# Mutating a nanobody against a VRR-NUC domain protein

The target is a VRR-NUC domain-containing protein from Eubacteriales.

Target sequence: MRENVIERALRDAIKKQGGWCLKFVSPGTAGVPDRICLLPGGVIAFAELKAPGKHIKDGSLQEFWGKELDRMDFHWCEINTTEDAKALARYLGNLSRLRTGKEVSRRE

The binder is a nanobody, with this starting sequence: QVQLVESGGGLVQAEGSLRLSCLVSGDDFDFANKGWYRQAPGKQREFVARIAFNGGAEYADSVRGRFTISKDNSKKTLYLQMGSLQPEDTAVYYCRLLGLETYWGQGTQVTVSS

Structure prediction before any mutation:
Amino acid sequence: MRENVIERALRDAIKKQGGWCLKFVSPGTAGVPDRICLLPGGVIAFAELKAPGKHIKDGSLQEFWGKELDRMDFHWCEINTTEDAKALARYLGNLSRLRTGKEVSRRE
Amino acid sequence: QVQLVESGGGLVQAEGSLRLSCLVSGDDFDFANKGWYRQAPGKQREFVARIAFNGGAEYADSVRGRFTISKDNSKKTLYLQMGSLQPEDTAVYYCRLLGLETYWGQGTQVTVSS
């Protein structure tokens, strides 16, 4: 499974939840997460995409930014499969519906 | 309401082991990002370990290879297995859950004697 398949799955799943999953780029700052997800109710999360069996390396800039986002209480996670992408989208969708007073979606 | 209760702290000799537990009451456990932090006297609270909702674990450099974070969704419990403990690991350990809001436990004291 390739990273671009995971990226498309995440993007489509977030859109189904009423949000946008955008490429996150910070010129001049290396190692920021690949994606930023935005959903109604001020819900925001960052996602780092990796092919299955690949992980963020110890000591990398990606690891640094994951720790910083966690320290600042932003939602952040590494996504390695289309199943993880769909699970993340459902989780963020549930948070969005709770924040906006809509009914929480049942699990698949 | 979400409540977090830590247990398993105590006094242990250097090179010893402890297992911390964090029992979560409330609905957020399965999907929340979960972690352990610690605070030594006179120091800032620092990150120890976290486990993502899908099982990926990350550790502070100072504990990597000695500590293991895990979870049991059926028991709504987060664990920290601490091995090869050293006096510098002495701190109050806090459970954190990032769900709809950020939730903290009240902490459990770990004291490592030489």

Numbering is sequential along each chain and follows no antibody scheme. The site on the target spans a helix carrying K67 and D70, a loop with D73 and H75, a strand from W76 to I79, and a helical stretch from D84 to R99. Every structure and outcome here is computed rather than measured.

Each variant is compared with the working design, the best sequence up to that point.

## L100I

The binder's L100, in CDR3, rests against target L95 and L98. Once isoleucine replaces it, affinity is predicted to be lower. No reliable pose emerges, so contacts cannot explain the loss, though isoleucine's different shape may fit this helix less well.

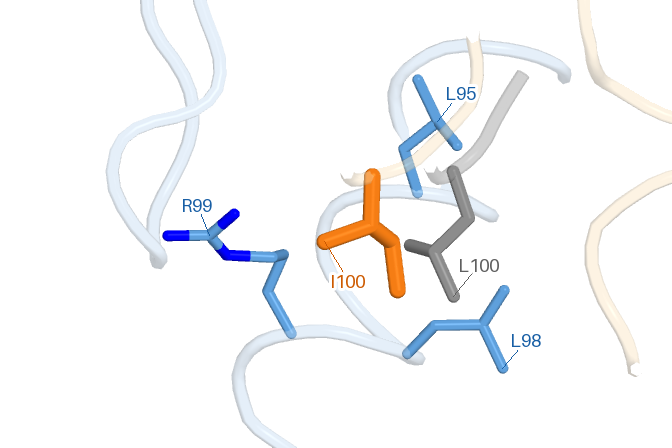
L100I beside target L95, L98 and R99, with the old side chain gray, the new one orange and target residues blue. The close-ups each come from a single predicted structure, whose polar contacts are dashed; some don't hold up in repeat predictions, and the text doesn't count them.

## R96P

R96, in the binder's CDR3, forms salt bridges with target D70 and D73 and a hydrogen bond to the D70 backbone. The prediction for proline is that binding is sharply down. The variant cannot be placed with confidence. Losing the positive charge is a likely cause, and proline may also distort the backbone.

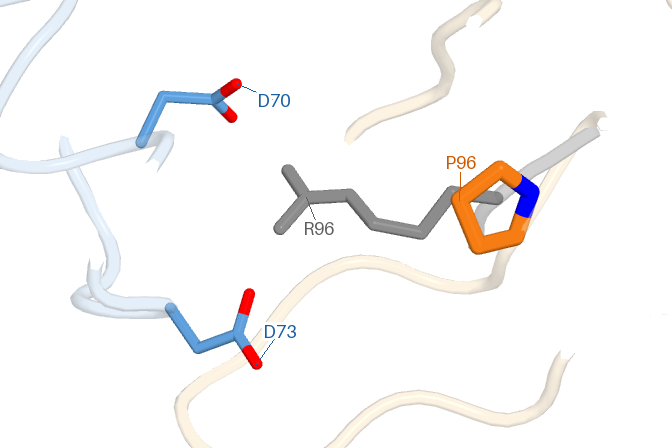
R96P laid onto the earlier design's pose, with target D70 and D73.

## N33L

N33, in the binder's CDR1, hydrogen-bonds to the backbone of target W76. Leucine renders the binder less potent in the prediction. The pose is uncertain, but a larger, nonpolar side chain may sit poorly beside polar backbone groups.

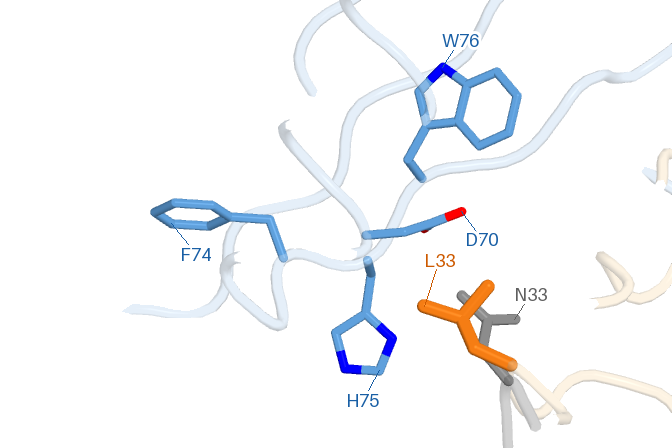
N33L with target D70, F74, H75 and W76.

## G56H

G56, in the binder's CDR2, has no consistent contact with the target. Provided histidine is present, the binder's hold is expected to tighten greatly, and G56H enters the working design.

The ring lies against target E78 and hydrogen-bonds to N80. Contacts also appear elsewhere, including binder E58 against target W76 and a hydrogen bond from the binder's L100 backbone to target R99. Histidine probably reaches polar surface that glycine leaves unused.

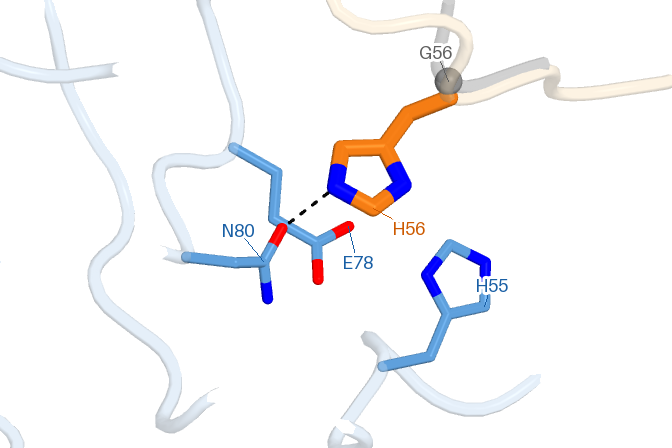
G56H with target H55, E78 and N80.

## N33S

Serine shortens binder N33, the partner of the target's W76 backbone. With N33S in the sequence, predicted affinity is about unchanged, and asparagine stays.

Serine gives up that hydrogen bond and only grazes target D70, while binder R50 loses its bond to the target's G66 backbone. The W76 bond thus seems dispensable when the side chain remains small and polar.

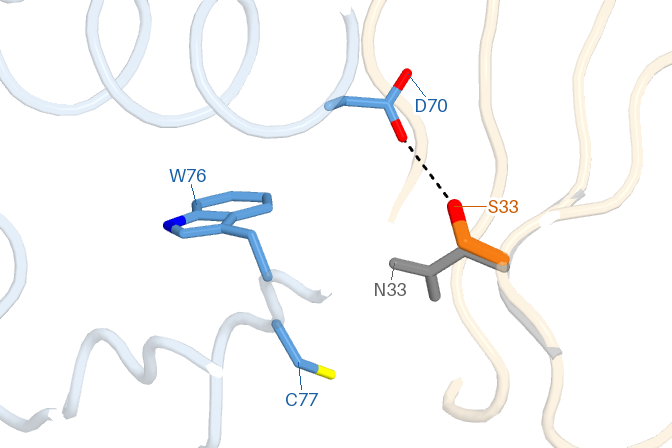
N33S with target D70, W76 and C77.

## H56R

Arginine replaces binder H56, which touches target E78 and hydrogen-bonds to N80. The computed call is that binding is down.

Arginine makes a salt bridge with target E78 and reaches the backbone of target I56, but drops the N80 bond. Other contacts go too, including binder F47 against target K67. Accommodating the longer chain may cost more than the charge pair returns.

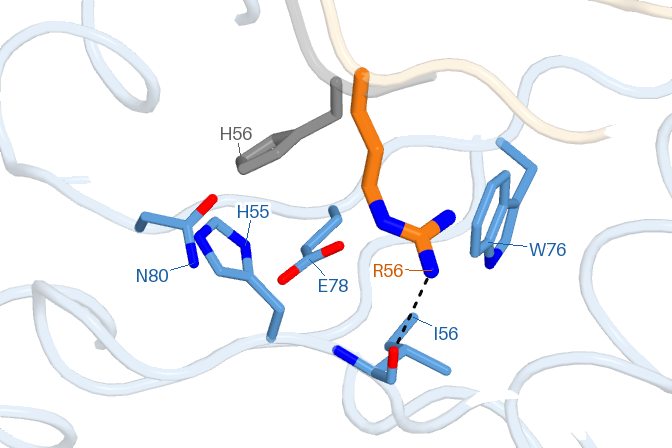
H56R with target H55, I56, W76, E78 and N80.

## G55D

G55, in the binder's CDR2, makes no lasting target contact. Aspartate renders the binder more potent in the model, and G55D joins G56H in the working design.

The new residue has no regular partner either, and binder R50 loses its bond to the target's G66 backbone, so contacts do not explain the gain. Replacing a flexible glycine might steady the loop.

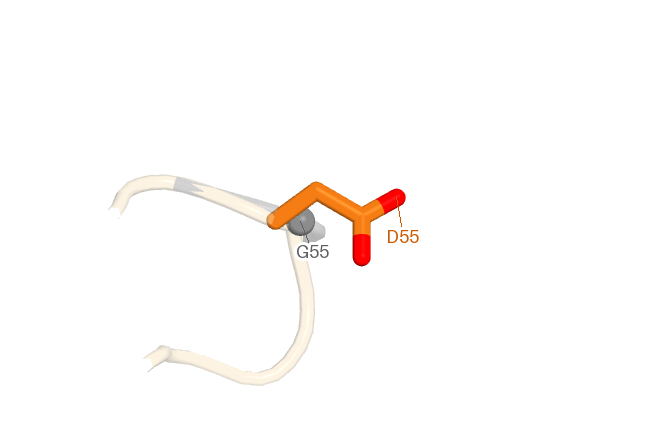
G55D, with no target residue near enough to draw.

## R96E

This mutation reverses the charge of binder R96, which pairs with target D70 and D73. With glutamate present, the hold is predicted to loosen greatly.

Both salt bridges vanish, the new acid sits near target D73, and binder Y37 loses its hydrogen bond to target D70. Repulsion has probably replaced attraction.

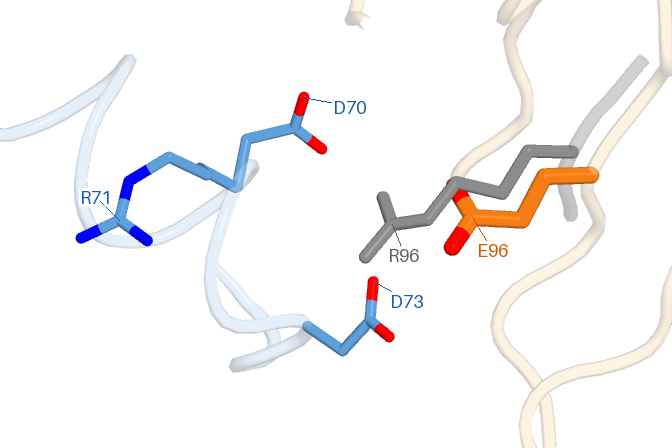
R96E with target D70, R71 and D73.

## F31V

F31, in the binder's CDR1, leans on target Y91. Once valine takes its place, modelled affinity is much lower. Valine still touches Y91, but its small, branched side chain probably cannot match the broad surface of an aromatic ring.

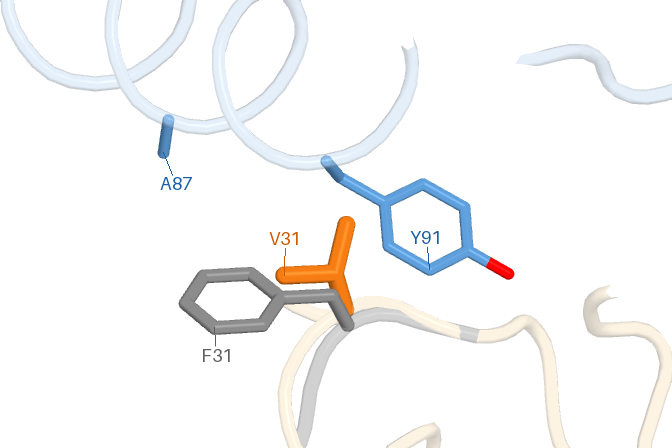
F31V with target A87 and Y91.

## R96K

Lysine replaces binder R96 opposite target D70 and D73. Here the call is that predicted binding is essentially flat, and arginine stays.

Lysine keeps both salt bridges and the hydrogen bond to the D70 backbone. This suggests that the acidic patch needs a positive charge with enough reach, which either residue supplies.

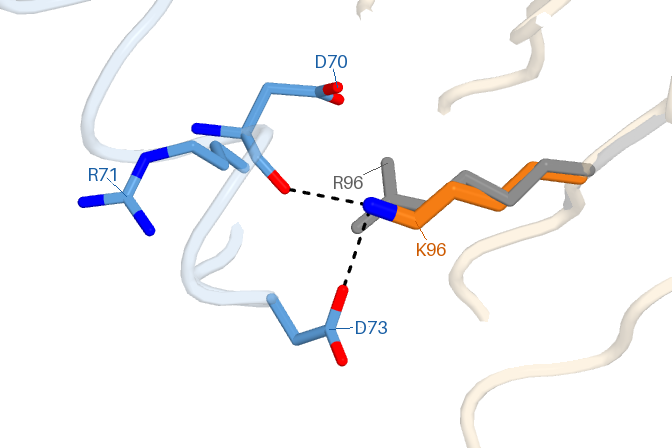
R96K with target D70, R71 and D73.

## N54K

N54, in the binder's CDR2, hydrogen-bonds to target D84 and the E78 backbone. Lysine is predicted to render the binder far less potent.

It forms a salt bridge with D84 but loses the backbone bond, and binder H56 parts from target H55 and N80. Compact asparagine seems to support a local network that a long lysine disrupts, despite its complementary charge.

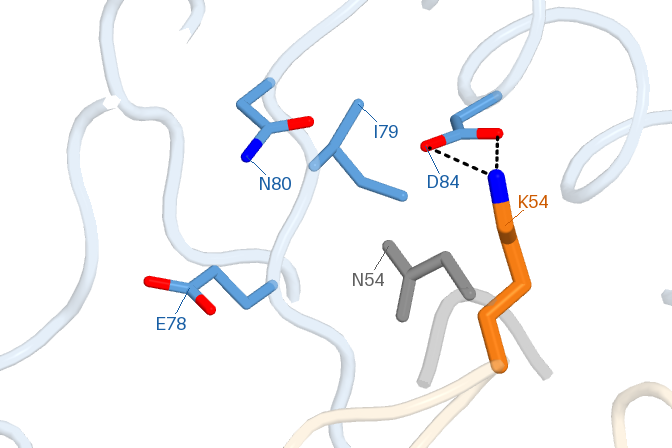
N54K with target E78, I79, N80 and D84.

## N33H

Histidine puts a ring where binder N33 bonds to the target's W76 backbone. Provided it is present, the hold is expected to loosen substantially.

The hydrogen bond survives, and the ring adds packing against target H75 and W76, so the contacts alone do not explain the drop. Taken with leucine and serine, the result suggests that there is little room here.

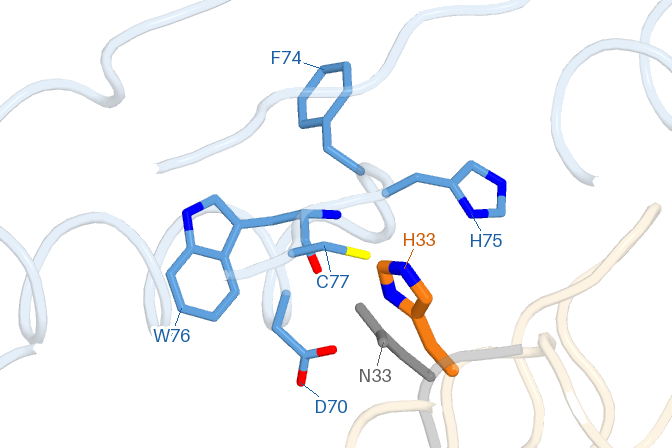
N33H with target D70, F74, H75, W76 and C77.

## R96M

Methionine offers a long, neutral chain where binder R96 bridges target D70 and D73. Once it is in the sequence, computed affinity is far lower.

The nanobody adopts a different pose, in which methionine finds no stable partner. Length without charge appears insufficient to anchor this part of the interface.

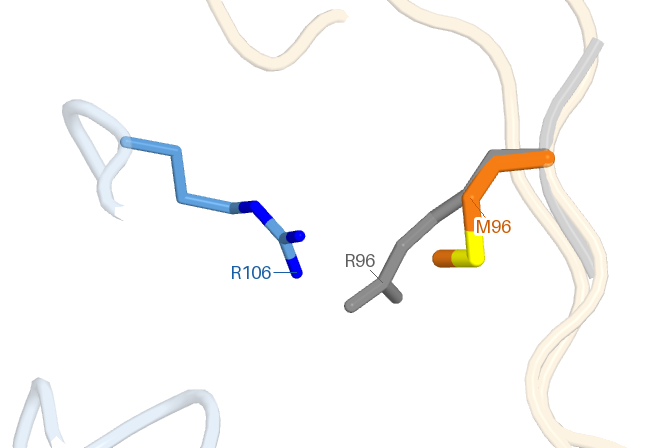
R96M with target R106, the old binder laid onto the new pose.

## L100W

Binder L100 now nestles against target L95, L98 and R99, with a backbone hydrogen bond to R99. The prediction for tryptophan is that binding is steeply down.

The ring touches target L95 and R99 but misses L98, and the backbone bond is gone. As with isoleucine, being hydrophobic seems insufficient without leucine's shape.

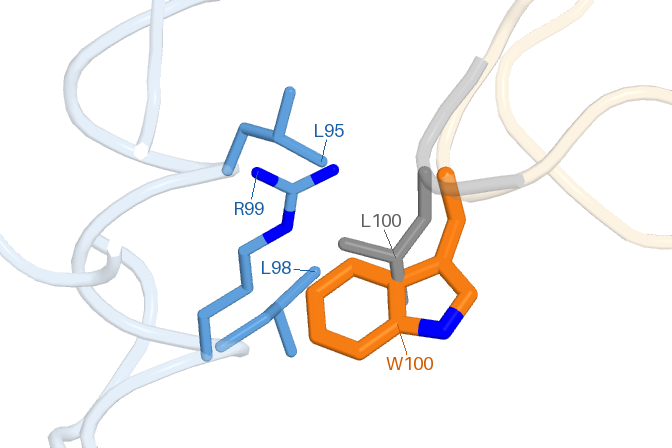
L100W with target L95, L98 and R99.

## F53H

F53, in the binder's CDR2, sits among target C77, I79, D84, A87 and L88. Histidine renders the binder far less potent in the prediction.

It hydrogen-bonds to D84 but loses the packing. Binder F31 picks up some of those contacts, while binder N33 and N54 lose their bonds to the target strand's backbone. This mostly nonpolar pocket probably suits a hydrophobic ring better than a polar one.

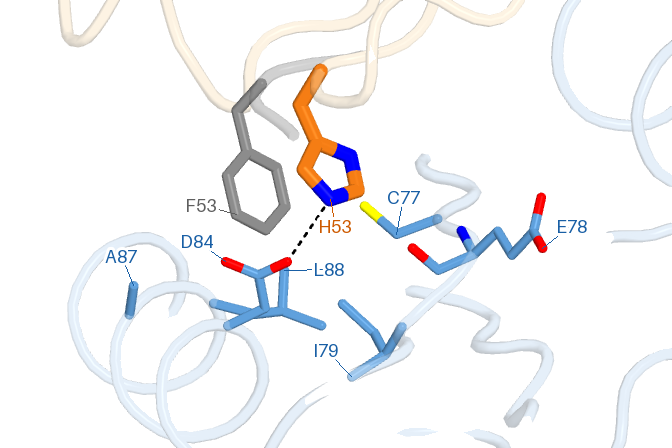
F53H with target C77, E78, I79, D84, A87 and L88.

## L98F

The binder's own L98, in CDR3, lies against target D73 and H75. With phenylalanine present, the modelled hold loosens greatly.

The ring keeps both contacts and adds target F74, but binder F47 loses target K67 and binder F53 loses target I79. The extra bulk may shift the nanobody at the expense of packing elsewhere.

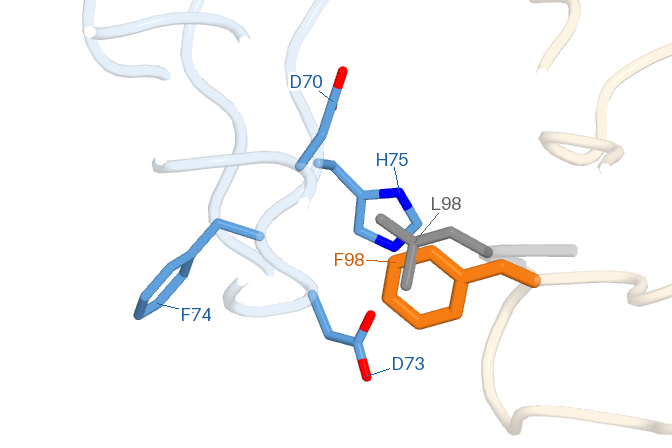
L98F with target D70, D73, F74 and H75.

## E58L

E58, in the binder's CDR2, touches target W76. Once leucine replaces it, affinity is predicted to be higher, and E58L enters the working design.

Leucine covers target G66 and K67 as well as W76. Binder Y37 gains contact with target R71, and binder H56 trades target H55 and N80 for W76. A nonpolar side chain probably suits the tryptophan ring and lysine's hydrocarbon stem better than an acid does.

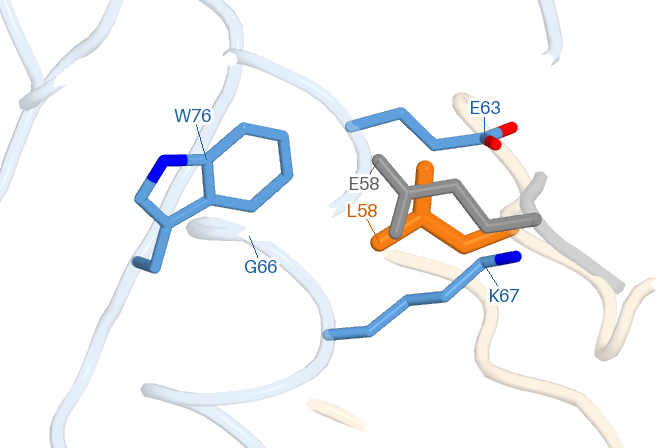
E58L with target E63, G66, K67 and W76.

## G55D, G56H and E58L together

The best design overall carries these three CDR2 mutations. It is predicted to bind far better than the start, with a confidently modelled interface.

Final sequence: QVQLVESGGGLVQAEGSLRLSCLVSGDDFDFANKGWYRQAPGKQREFVARIAFNDHALYADSVRGRFTISKDNSKKTLYLQMGSLQPEDTAVYYCRLLGLETYWGQGTQVTVSS

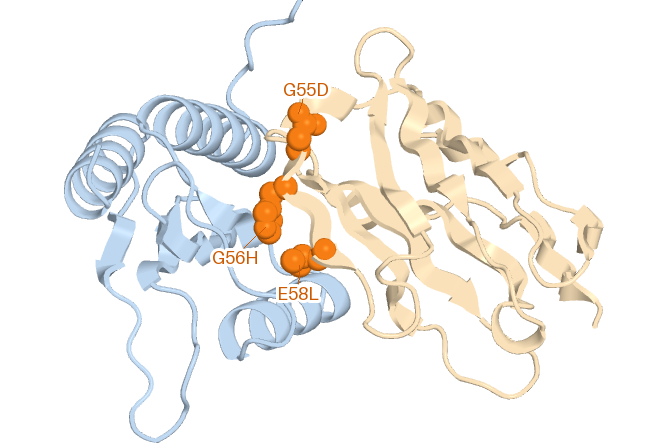
The final complex, with the target pale blue, the binder pale orange and the G55D, G56H and E58L side chains as orange spheres.

## What this target wants from a binder

The predictions favor arginine or lysine at binder position 96, facing target D70 and D73. Around that anchor, they favor binder F53 in the nonpolar pocket, F31 against target Y91, and leucines at binder positions 58, 98 and 100. Along the target strand, they prefer a small polar residue at binder position 33, asparagine at 54 and histidine at 56. Aspartate at binder position 55 also helps, for reasons that remain unclear.

On the binder, the predictions argue against removing the positive charge at 96, shrinking 31, making 53 polar, adding bulk at 33 or 98, reshaping 100, or placing long positive side chains at 54 or 56. A new salt bridge or extra packing is worth judging by what it displaces, since either can accompany weaker predicted binding.